An alanine offers its backbone for hydrogen bonding at this site on a PAAR motif protein from Burkholderiaceae, and an antibody Fv reaches it with its CDR-H3 loop.

Target, possibly one domain of the protein: MRDISGRDVAREGDTTDHGGTVTEGASDYTQLGIPVALDGHLVECPKCGGTYPIIATGSMTHKGKRVAYLGDKTACGAVLMRRV

Starting Fv: VH: QVQLQESGPGLVKPSQTLSLTCSFSGFSSPISNMDAGWIRQPSGKGLEWLAHINSDDDKYYNPSLKSRLTISKDTSKNQVSLKITSVTAADTAVYFCARIIGFVLAFESWGQGTLVTVSS VL: DIQMTQSTSSLSASVGDRVTITCRASQSVGKYVNWYQQKPGKAVKLLIYWAYFLQSGVPSRFSGSGSGTDYTLTISSLQQEDFATYFCQQSYDNPSTFGQGTKLEIK

Predicted starting complex, target first:
Amino acid sequence: MRDISGRDVAREGDTTDHGGTVTEGASDYTQLGIPVALDGHLVECPKCGGTYPIIATGSMTHKGKRVAYLGDKTACGAVLMRRV
Amino acid sequence: QVQLQESGPGLVKPSQTLSLTCSFSGFSSPISNMDAGWIRQPSGKGLEWLAHINSDDDKYYNPSLKSRLTISKDTSKNQVSLKITSVTAADTAVYFCARIIGFVLAFESWGQGTLVTVSS
Amino acid sequence: DIQMTQSTSSLSASVGDRVTITCRASQSVGKYVNWYQQKPGKAVKLLIYWAYFLQSGVPSRFSGSGSGTDYTLTISSLQQEDFATYFCQQSYDNPSTFGQGTKLEIK
């Protein structure tokens, strides 16, 4: 599931460049059994000391919410990355 | 949780430099990772943004104050400071420091404020 | 500079009322509008950021909406603790600017 730029979807459990973790995903929309993250889904951020929503910029939607992709940012500016 | 506390002189004479300090405490992450800023409110009036310092030590100022402002960060003391030169009675206000959410630029957490009076 | 105008300076309401506070920007600000609550003797509290994101710990009766130049803060069922002054702020352009405030008073 990639956008036009080749970015893969973000998922619950993915990380950030702030050392954070995506803690939410759409249970009814999965990639390989893992819930896909959407706009507004929460990310814990140890660097910024808080929990911040994803700000998704892609055009794909699920039930009216934009799908999040790797490279999207959170409200604190953390960048979504695949868990290694 | 993050706690912010302003410290200032209370009373300053006209033409002097006003110096303010904001202390951050209760926190596991270093202040070097945070955006911070200053806002003021004259008695019974609206809020005026003054300055912002980001995690890269970039500094942003309200242009209307014509370079009278200096914001700085001391990461070893967990402090952010503001100086206002050549103060007048118009600088009498409650001064707030705040933590800023880095990308969205919202004032996430505010101090209680400190009153500064500029009086002859 | 972008001016933020809150056309109502004071608003009277009763506990349980649905309250709407409006804010108009002098130009489009791309949803980069934040809302704050101020009470005498208390620290200012962030309620909503980027038009519609609810700040952690803020009750769900608060919501925000708008686009372009017109933004609103809504309190769906007013509580006693909600009597305060409310400010909008644009974070689109430097300098960041605030509306003059709307004081919400008990009727």
């Amino acid at each position: 599931m990639r956008d036009i730029s080749g970015r893969d979807v973000a998922r619950e459990g993915d990380t950030t460049d702030h050392g954070g973790t995506v803690t939410e995903g759409a249970s009814d929309y999965t990639q390989l059994g893992i819930p896909v993250a959407l706009d507004g889904h929460l990310v814990e951020c140890p660097k910024c000391g808080g929990t911040y929503p994803i700000i998704a910029t892609g055009s794909m939607t699920h039930k009216g919410k934009r799908v999040a992709y790797l490279g999207d940012k959170t409200a604190c500016g953390a960048v979504l990355m695949r868990r290694v | 949780q993050v706690q912010l506390q302003e410290s200032g002189p209370g009373l300053v004479k006209p033409s002097q430099t006003l110096s303010l300090t904001c202390s951050f405490s209760g926190f596991s992450s270093p202040i070097s990772n945070m955006d911070a800023g200053w806002i003021r409110q004259p008695s019974g009036k609206g809020l005026e943004w003054l300055a912002h310092i980001n995690s890269d030590d970039d500094k942003y100022y309200n242009p209307s104050l014509k370079s009278r402002l200096t914001i700085s960060k001391d990461t070893s003391k967990n402090q952010v400071s503001l100086k206002i030169t050549s103060v007048t009675a118009a600088d009498t206000a409650v001064y707030f420091c705040a933590r800023i959410i880095g990308f969205v630029l919202a004032f996430e957490s505010w101090g209680q404020g400190t009153l500064v009076t500029v009086s002859s | 500079d972008i001016q933020m105008t809150q056309s109502t300076s004071s608003l009277s309401a009763s506990v349980g009322d649905r309250v709407t506070i409006t804010c108009r920007a002098s130009q489009s600000v791309g949803k980069y509008v934040n809302w704050y609550q101020q009470k005498p003797g208390k620290a200012v509290k962030l309620l909503i950021y980027w038009a519609y994101f609810l700040q952690s710990g803020v009750p769900s009766r608060f919501s925000g909406s708008g686009s372009g130049t017109d933004y609103t803060l809504t309190i769906s069922s007013l509580q006693q603790e909600d009597f305060a002054t409310y400010f909008c702020q644009q974070s689109y352009d430097n300098p960041s600017t605030f509306g003059q405030g709307t004081k919400l008073e008990i009727k």

Every structure and binding outcome here comes from computation, not measurement. HC and LC mark the antibody's heavy and light chains, each numbered sequentially. Each candidate modifies the parent, the best design so far.

## Candidate 1

What follows from HC N33E with LC Y49L and Y52R?

Prediction: Predicted affinity is about unchanged, and the parent stays. LC Arg52 turns a hydrogen bond to target Asp39 into a salt bridge. However, LC Leu49 loses target Ala75, HC Glu33 only grazes target Lys47, and two hydrogen bonds to the target backbone disappear. Gains and losses may cancel.

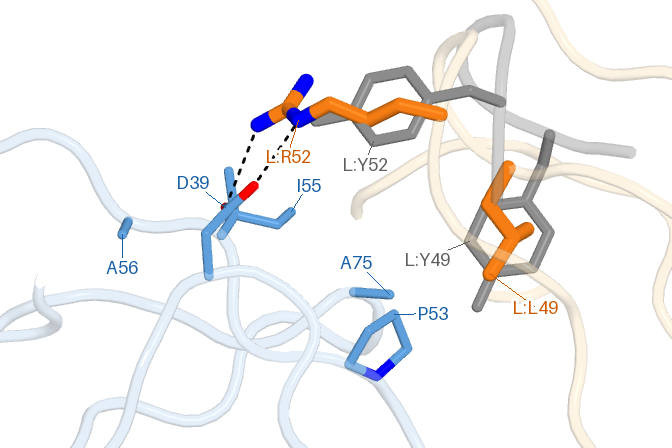
LC Y49L and Y52R near target Asp39, Pro53 and Ala75, with old side chains gray, new ones orange and target residues blue. Here and below, any dashes link polar atoms that lie close in one sampled model; only those that persist from model to model count as bonds in the text.

## Candidate 2

How does HC F103L fare with LC V33F and P95S?

Prediction: Predicted affinity increases greatly, making this the parent. In CDR-H3, Leu103 gives up target Ile55 and Cys76 but keeps Lys73, Gly77 and the backbone bond to Ala75. LC Phe53 gains target Gly40. The smaller leucine may fit better, though the LC substitutions, neither in steady target contact, could contribute indirectly.

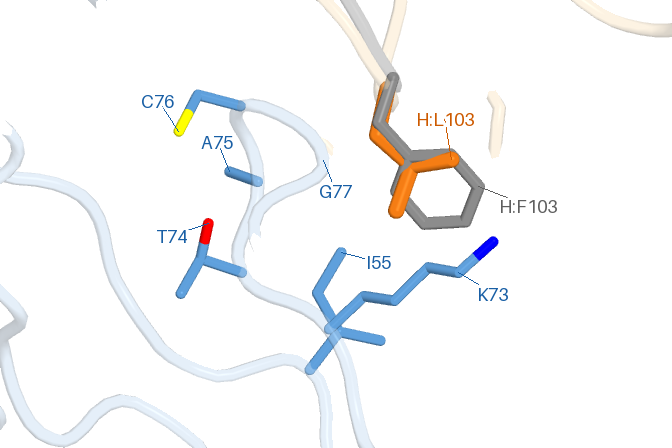
HC F103L among target Ile55, Lys73, Ala75 and Gly77.

## Candidate 3

What about HC S55D with LC W50L and Y52F?

Prediction: Predicted affinity decreases. HC Asp55 gains a salt bridge to target Lys47, but LC Phe52 lacks the hydroxyl that bonded target Asp39, which now pairs with LC Lys31. LC Leu50 keeps target Ile55, while LC Phe53 loses it. The CDR-L2 losses may outweigh the new charge pairs.

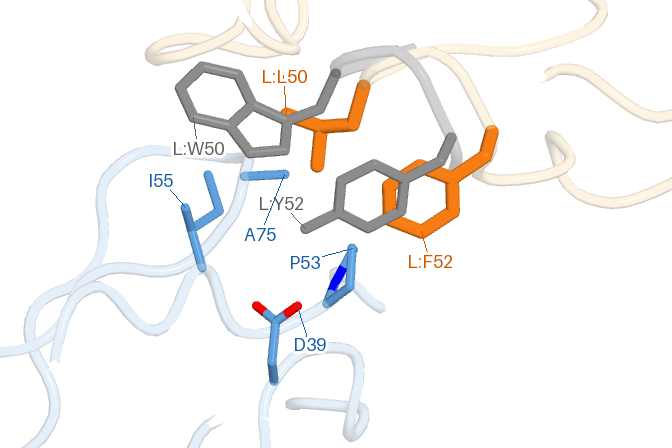
LC W50L and Y52F near target Asp39 and Ile55.

## Candidate 4

What do HC N33D, G102P and E108Q do?

Prediction: They decrease predicted affinity. HC Asp33 pairs with target Lys47, HC Pro102 rests on target Cys76, and HC Gln108 preserves the contacts with target Tyr52. Yet hydrogen bonds vanish from HC Val104 to target Ala75 and from LC Tyr52 to target Asp39. Rigid proline may distort CDR-H3.

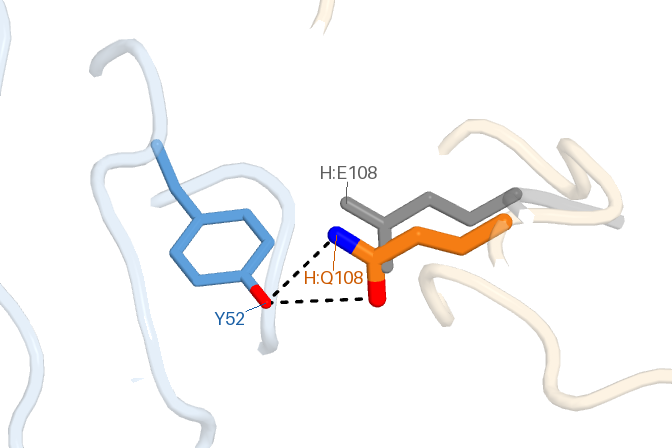
HC E108Q beside target Tyr52.

## Candidate 5

Where do HC G102A, L103G and E108R lead?

Prediction: Predicted affinity decreases sharply, and no reliable binding arrangement emerges. Plausible causes include removing the leucine that lay against target Lys73 and Gly77, and reversing the charge beside target Tyr52.

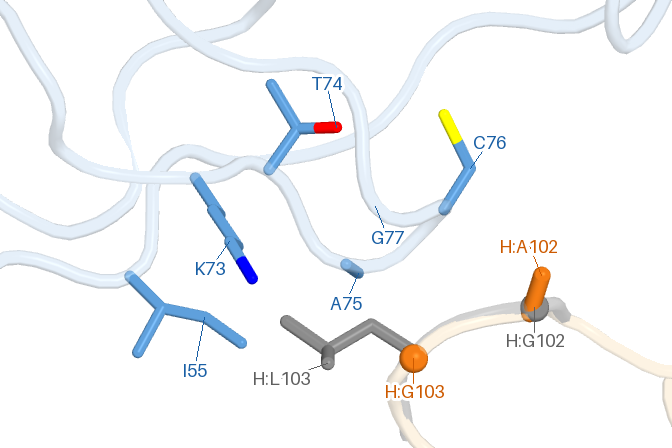
HC L103G and G102A, overlaid on the parent's pose, near target Lys73, Ala75 and Cys76.

## Candidate 6

What happens with HC S28V, R99K and G102D?

Prediction: The result is a decrease in predicted affinity, which the contacts do not explain. HC Lys99 keeps the bond to target Cys48's backbone and adds one to target Tyr52. HC Val28 loses only a marginal contact, and HC Asp102, like glycine, just brushes target Ala75 and Cys76.

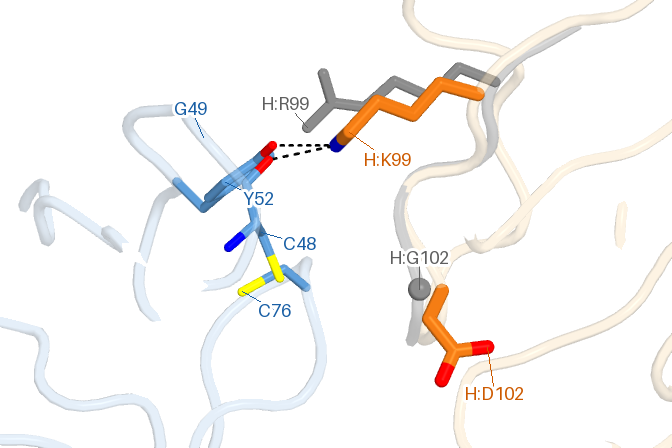
HC R99K and G102D near target Cys48, Tyr52 and Cys76.

## Candidate 7

How do HC S28T, N33Q and G102S compare with the parent?

Prediction: Predicted affinity decreases. HC Thr28 gains hydrogen bonds to the backbone of target Pro46 and Lys47, and HC Gln33 still lies against that lysine. However, HC Val104 loses its backbone bond to target Ala75, perhaps because serine reshapes the loop.

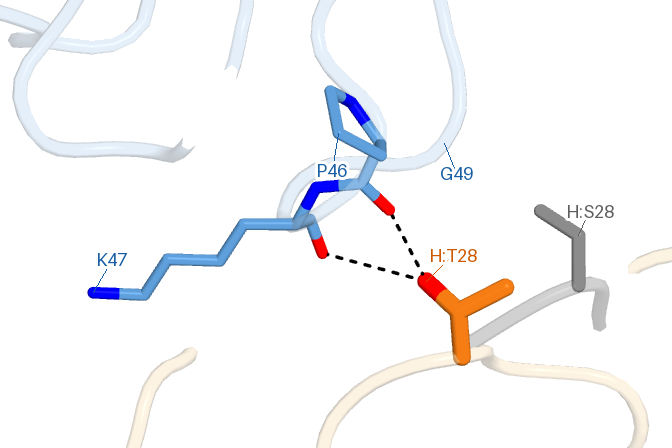
HC S28T near target Pro46, Lys47 and Gly49.

## Candidate 8

What if HC S28K accompanies HC N33Q and G102S?

Prediction: Again, predicted affinity decreases. HC Lys28 only skims target Pro46 and Lys47, and the HC Val104 bond to target Ala75 is lost once more. That repetition suggests the shared substitutions are responsible, without separating them.

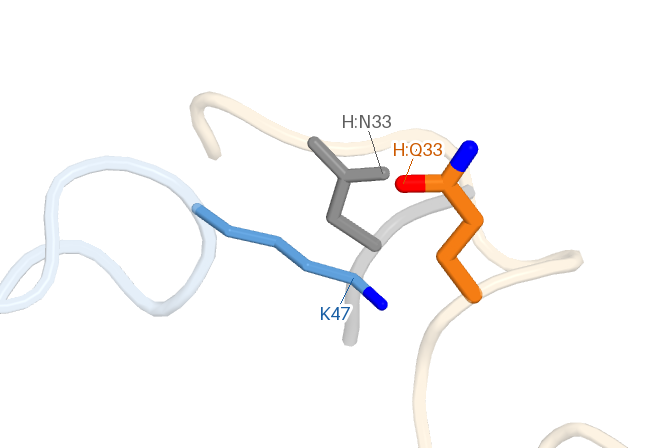
HC N33Q beside target Lys47.

## Candidate 9

What comes of HC N33W and V104I with LC W50Y?

Prediction: Predicted affinity holds roughly steady, so the parent remains. The new residues keep their predecessors' contacts with target Lys47, Ala75 and Ile55, respectively. Isoleucine is β-branched like valine, and tyrosine aromatic like tryptophan, which may explain the tolerance.

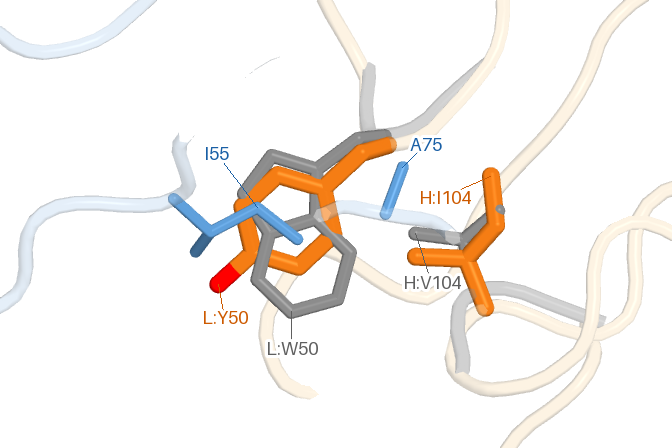
HC V104I and LC W50Y near target Ala75 and Ile55.

## Candidate 10

How does HC S55D fare with LC K31N and D93T?

Prediction: Predicted affinity increases, and all three carry forward. In CDR-H2, Asp55 forms a salt bridge with target Lys47, which serine scarcely reached. Neither LC position steadily contacts the target, so the bridge is a plausible cause, though it is not isolated and did not rescue candidate 3.

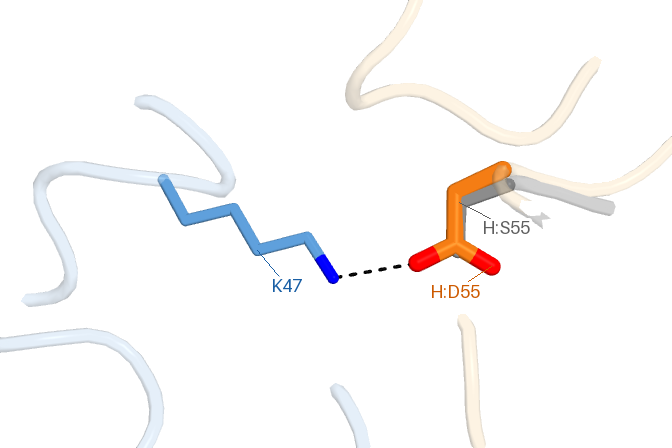
HC S55D beside target Lys47.

## Candidate 11

What is the effect of HC S29D, V104L and E108I?

Prediction: A large decrease in predicted affinity follows, with no dependable pose. In the parent, all three positions make hydrogen bonds to the target. Isoleucine's side chain cannot bond target Tyr52, and leucine might disturb the backbone pairing with target Ala75.

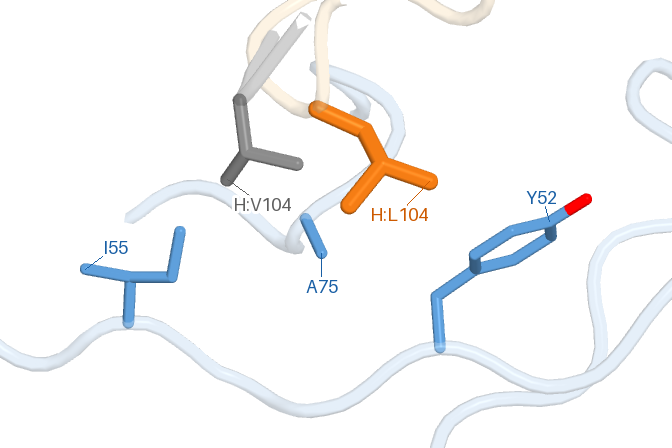
HC V104L near target Tyr52, Ile55 and Ala75.

## Candidate 12

What do HC S28Q, N33L and E108V bring?

Prediction: Predicted affinity decreases. HC Leu33 maintains packing against target Lys47, and HC Gln28 loses only a faint contact. HC Val108 gives up both the hydrogen bond and the packing with target Tyr52, suggesting that a longer, polar side chain belongs there.

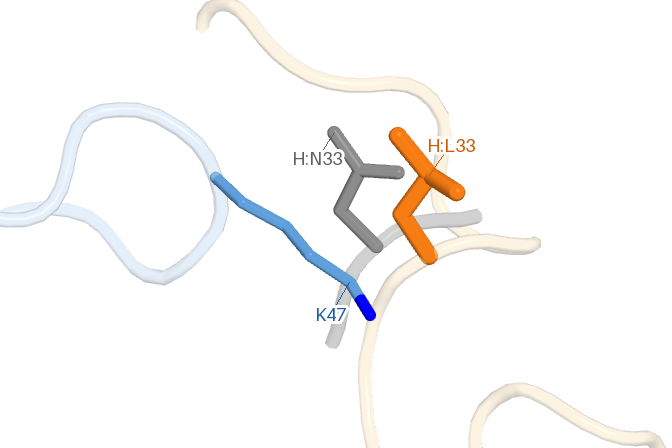
HC N33L beside target Lys47.

## Candidate 13

What happens when HC L103F joins LC Y52W and F53M?

Prediction: Predicted affinity decreases steeply. HC Phe103 regains target Ile55, but LC Trp52 loses the bond to target Asp39 and LC Met53 loses target Gly40. This fits candidate 2's hint that leucine is preferred, although the LC losses may matter as much.

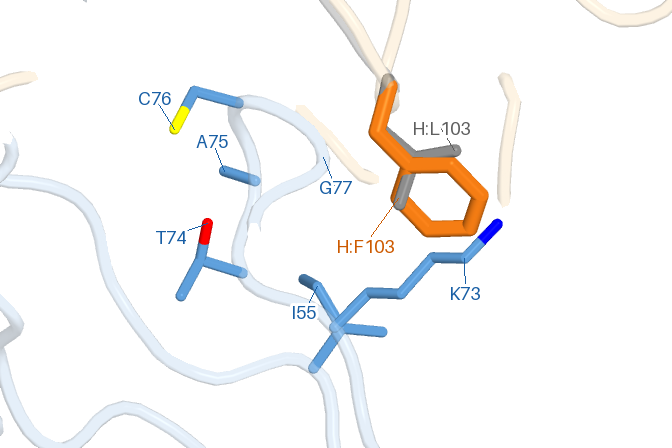
HC L103F among target Ile55, Lys73, Ala75 and Gly77.

## Candidate 14

What about HC G102I and L103S with LC F53M?

Prediction: Together they greatly decrease predicted affinity, leaving the complex uncertain. Isoleucine may crowd the loop beside target Ala75 and Cys76, while small, polar serine probably cannot replace leucine's packing.

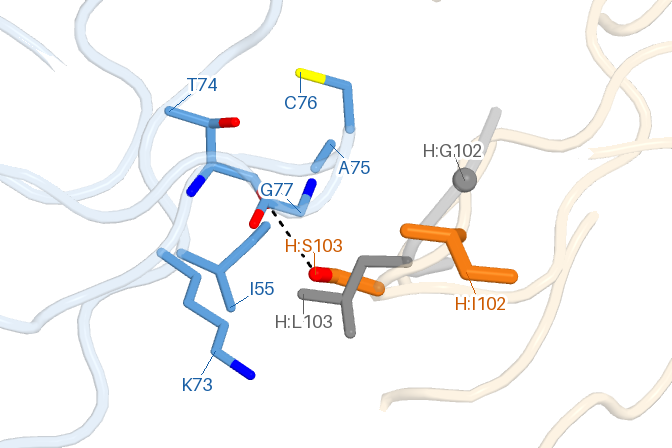
HC L103S and G102I near target Lys73, Ala75 and Cys76.

## Candidate 15

Where do HC N33R and D55N lead with LC Y49T?

Prediction: Predicted affinity decreases sharply, and the antibody cannot be placed with confidence. Removing target Lys47's acidic partner while adding arginine nearby may turn attraction into repulsion. In the LC framework, threonine may also fall short of target Pro53.

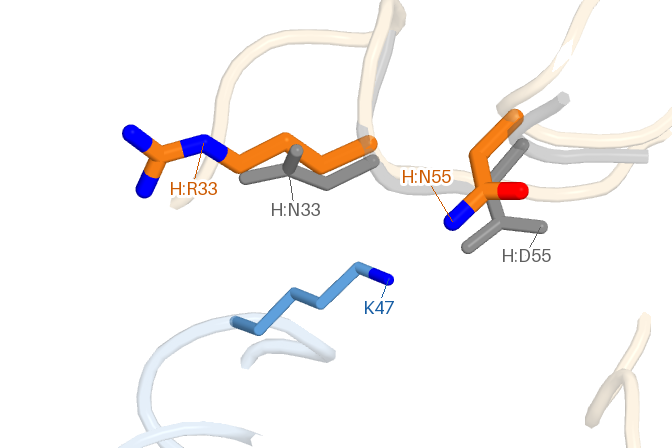
HC N33R and D55N, overlaid on the parent's pose, beside target Lys47.

## Candidate 16

What follows from HC D55Y, I101F and G102S?

Prediction: There is a large decrease in predicted affinity, with no trustworthy structure to explain it. Tyrosine cannot form the salt bridge to target Lys47, and phenylalanine may be too bulky where HC Ile101 nestled against target Tyr52, Ala75 and Cys76.

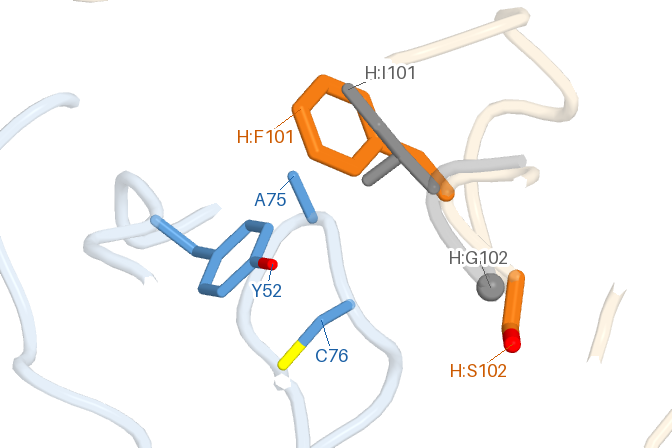
HC I101F and G102S near target Tyr52, Ala75 and Cys76.

## What the predictions favor

Candidate 10 is the best overall, with predicted affinity far above the start. It carries HC S55D and F103L, plus LC K31N, V33F, D93T and P95S.

Final Fv: VH: QVQLQESGPGLVKPSQTLSLTCSFSGFSSPISNMDAGWIRQPSGKGLEWLAHINDDDDKYYNPSLKSRLTISKDTSKNQVSLKITSVTAADTAVYFCARIIGLVLAFESWGQGTLVTVSS VL: DIQMTQSTSSLSASVGDRVTITCRASQSVGNYFNWYQQKPGKAVKLLIYWAYFLQSGVPSRFSGSGSGTDYTLTISSLQQEDFATYFCQQSYTNSSTFGQGTKLEIK

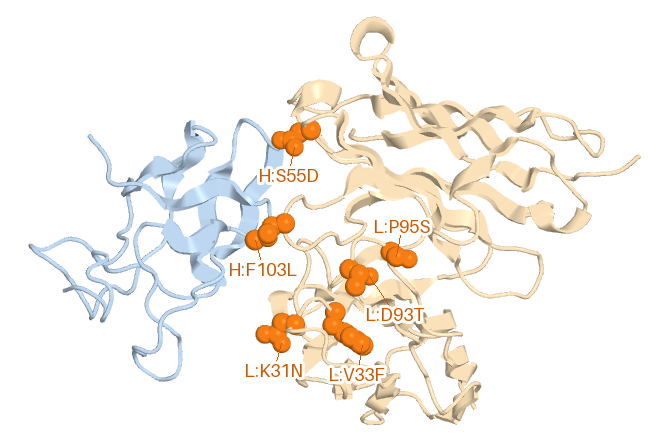
The final complex, with the target pale blue, the antibody pale orange and side chains that differ from the start as orange spheres.

The predictions favor a CDR-H3 whose backbone pairs with target Ala75 through HC 103 and 104. Aliphatic side chains suit this patch: HC Ile101, HC Leu103, and valine or isoleucine at HC 104. Polar partners surround it: HC Asp55 for target Lys47, HC Arg99 and Glu108 for target Tyr52, HC Ser29 for the target backbone, and LC Tyr52 for target Asp39. Aromatic residues at LC 49, 50 and 53 cover target Pro53 and Ile55.

Because substitutions came in groups, individual cautions remain inferences. Every candidate replacing HC Gly102 or Glu108 has lower predicted affinity. The predictions also discourage very small residues at HC 103, added positive charge facing target Lys47, and leaving target Asp39 without a partner at LC 52.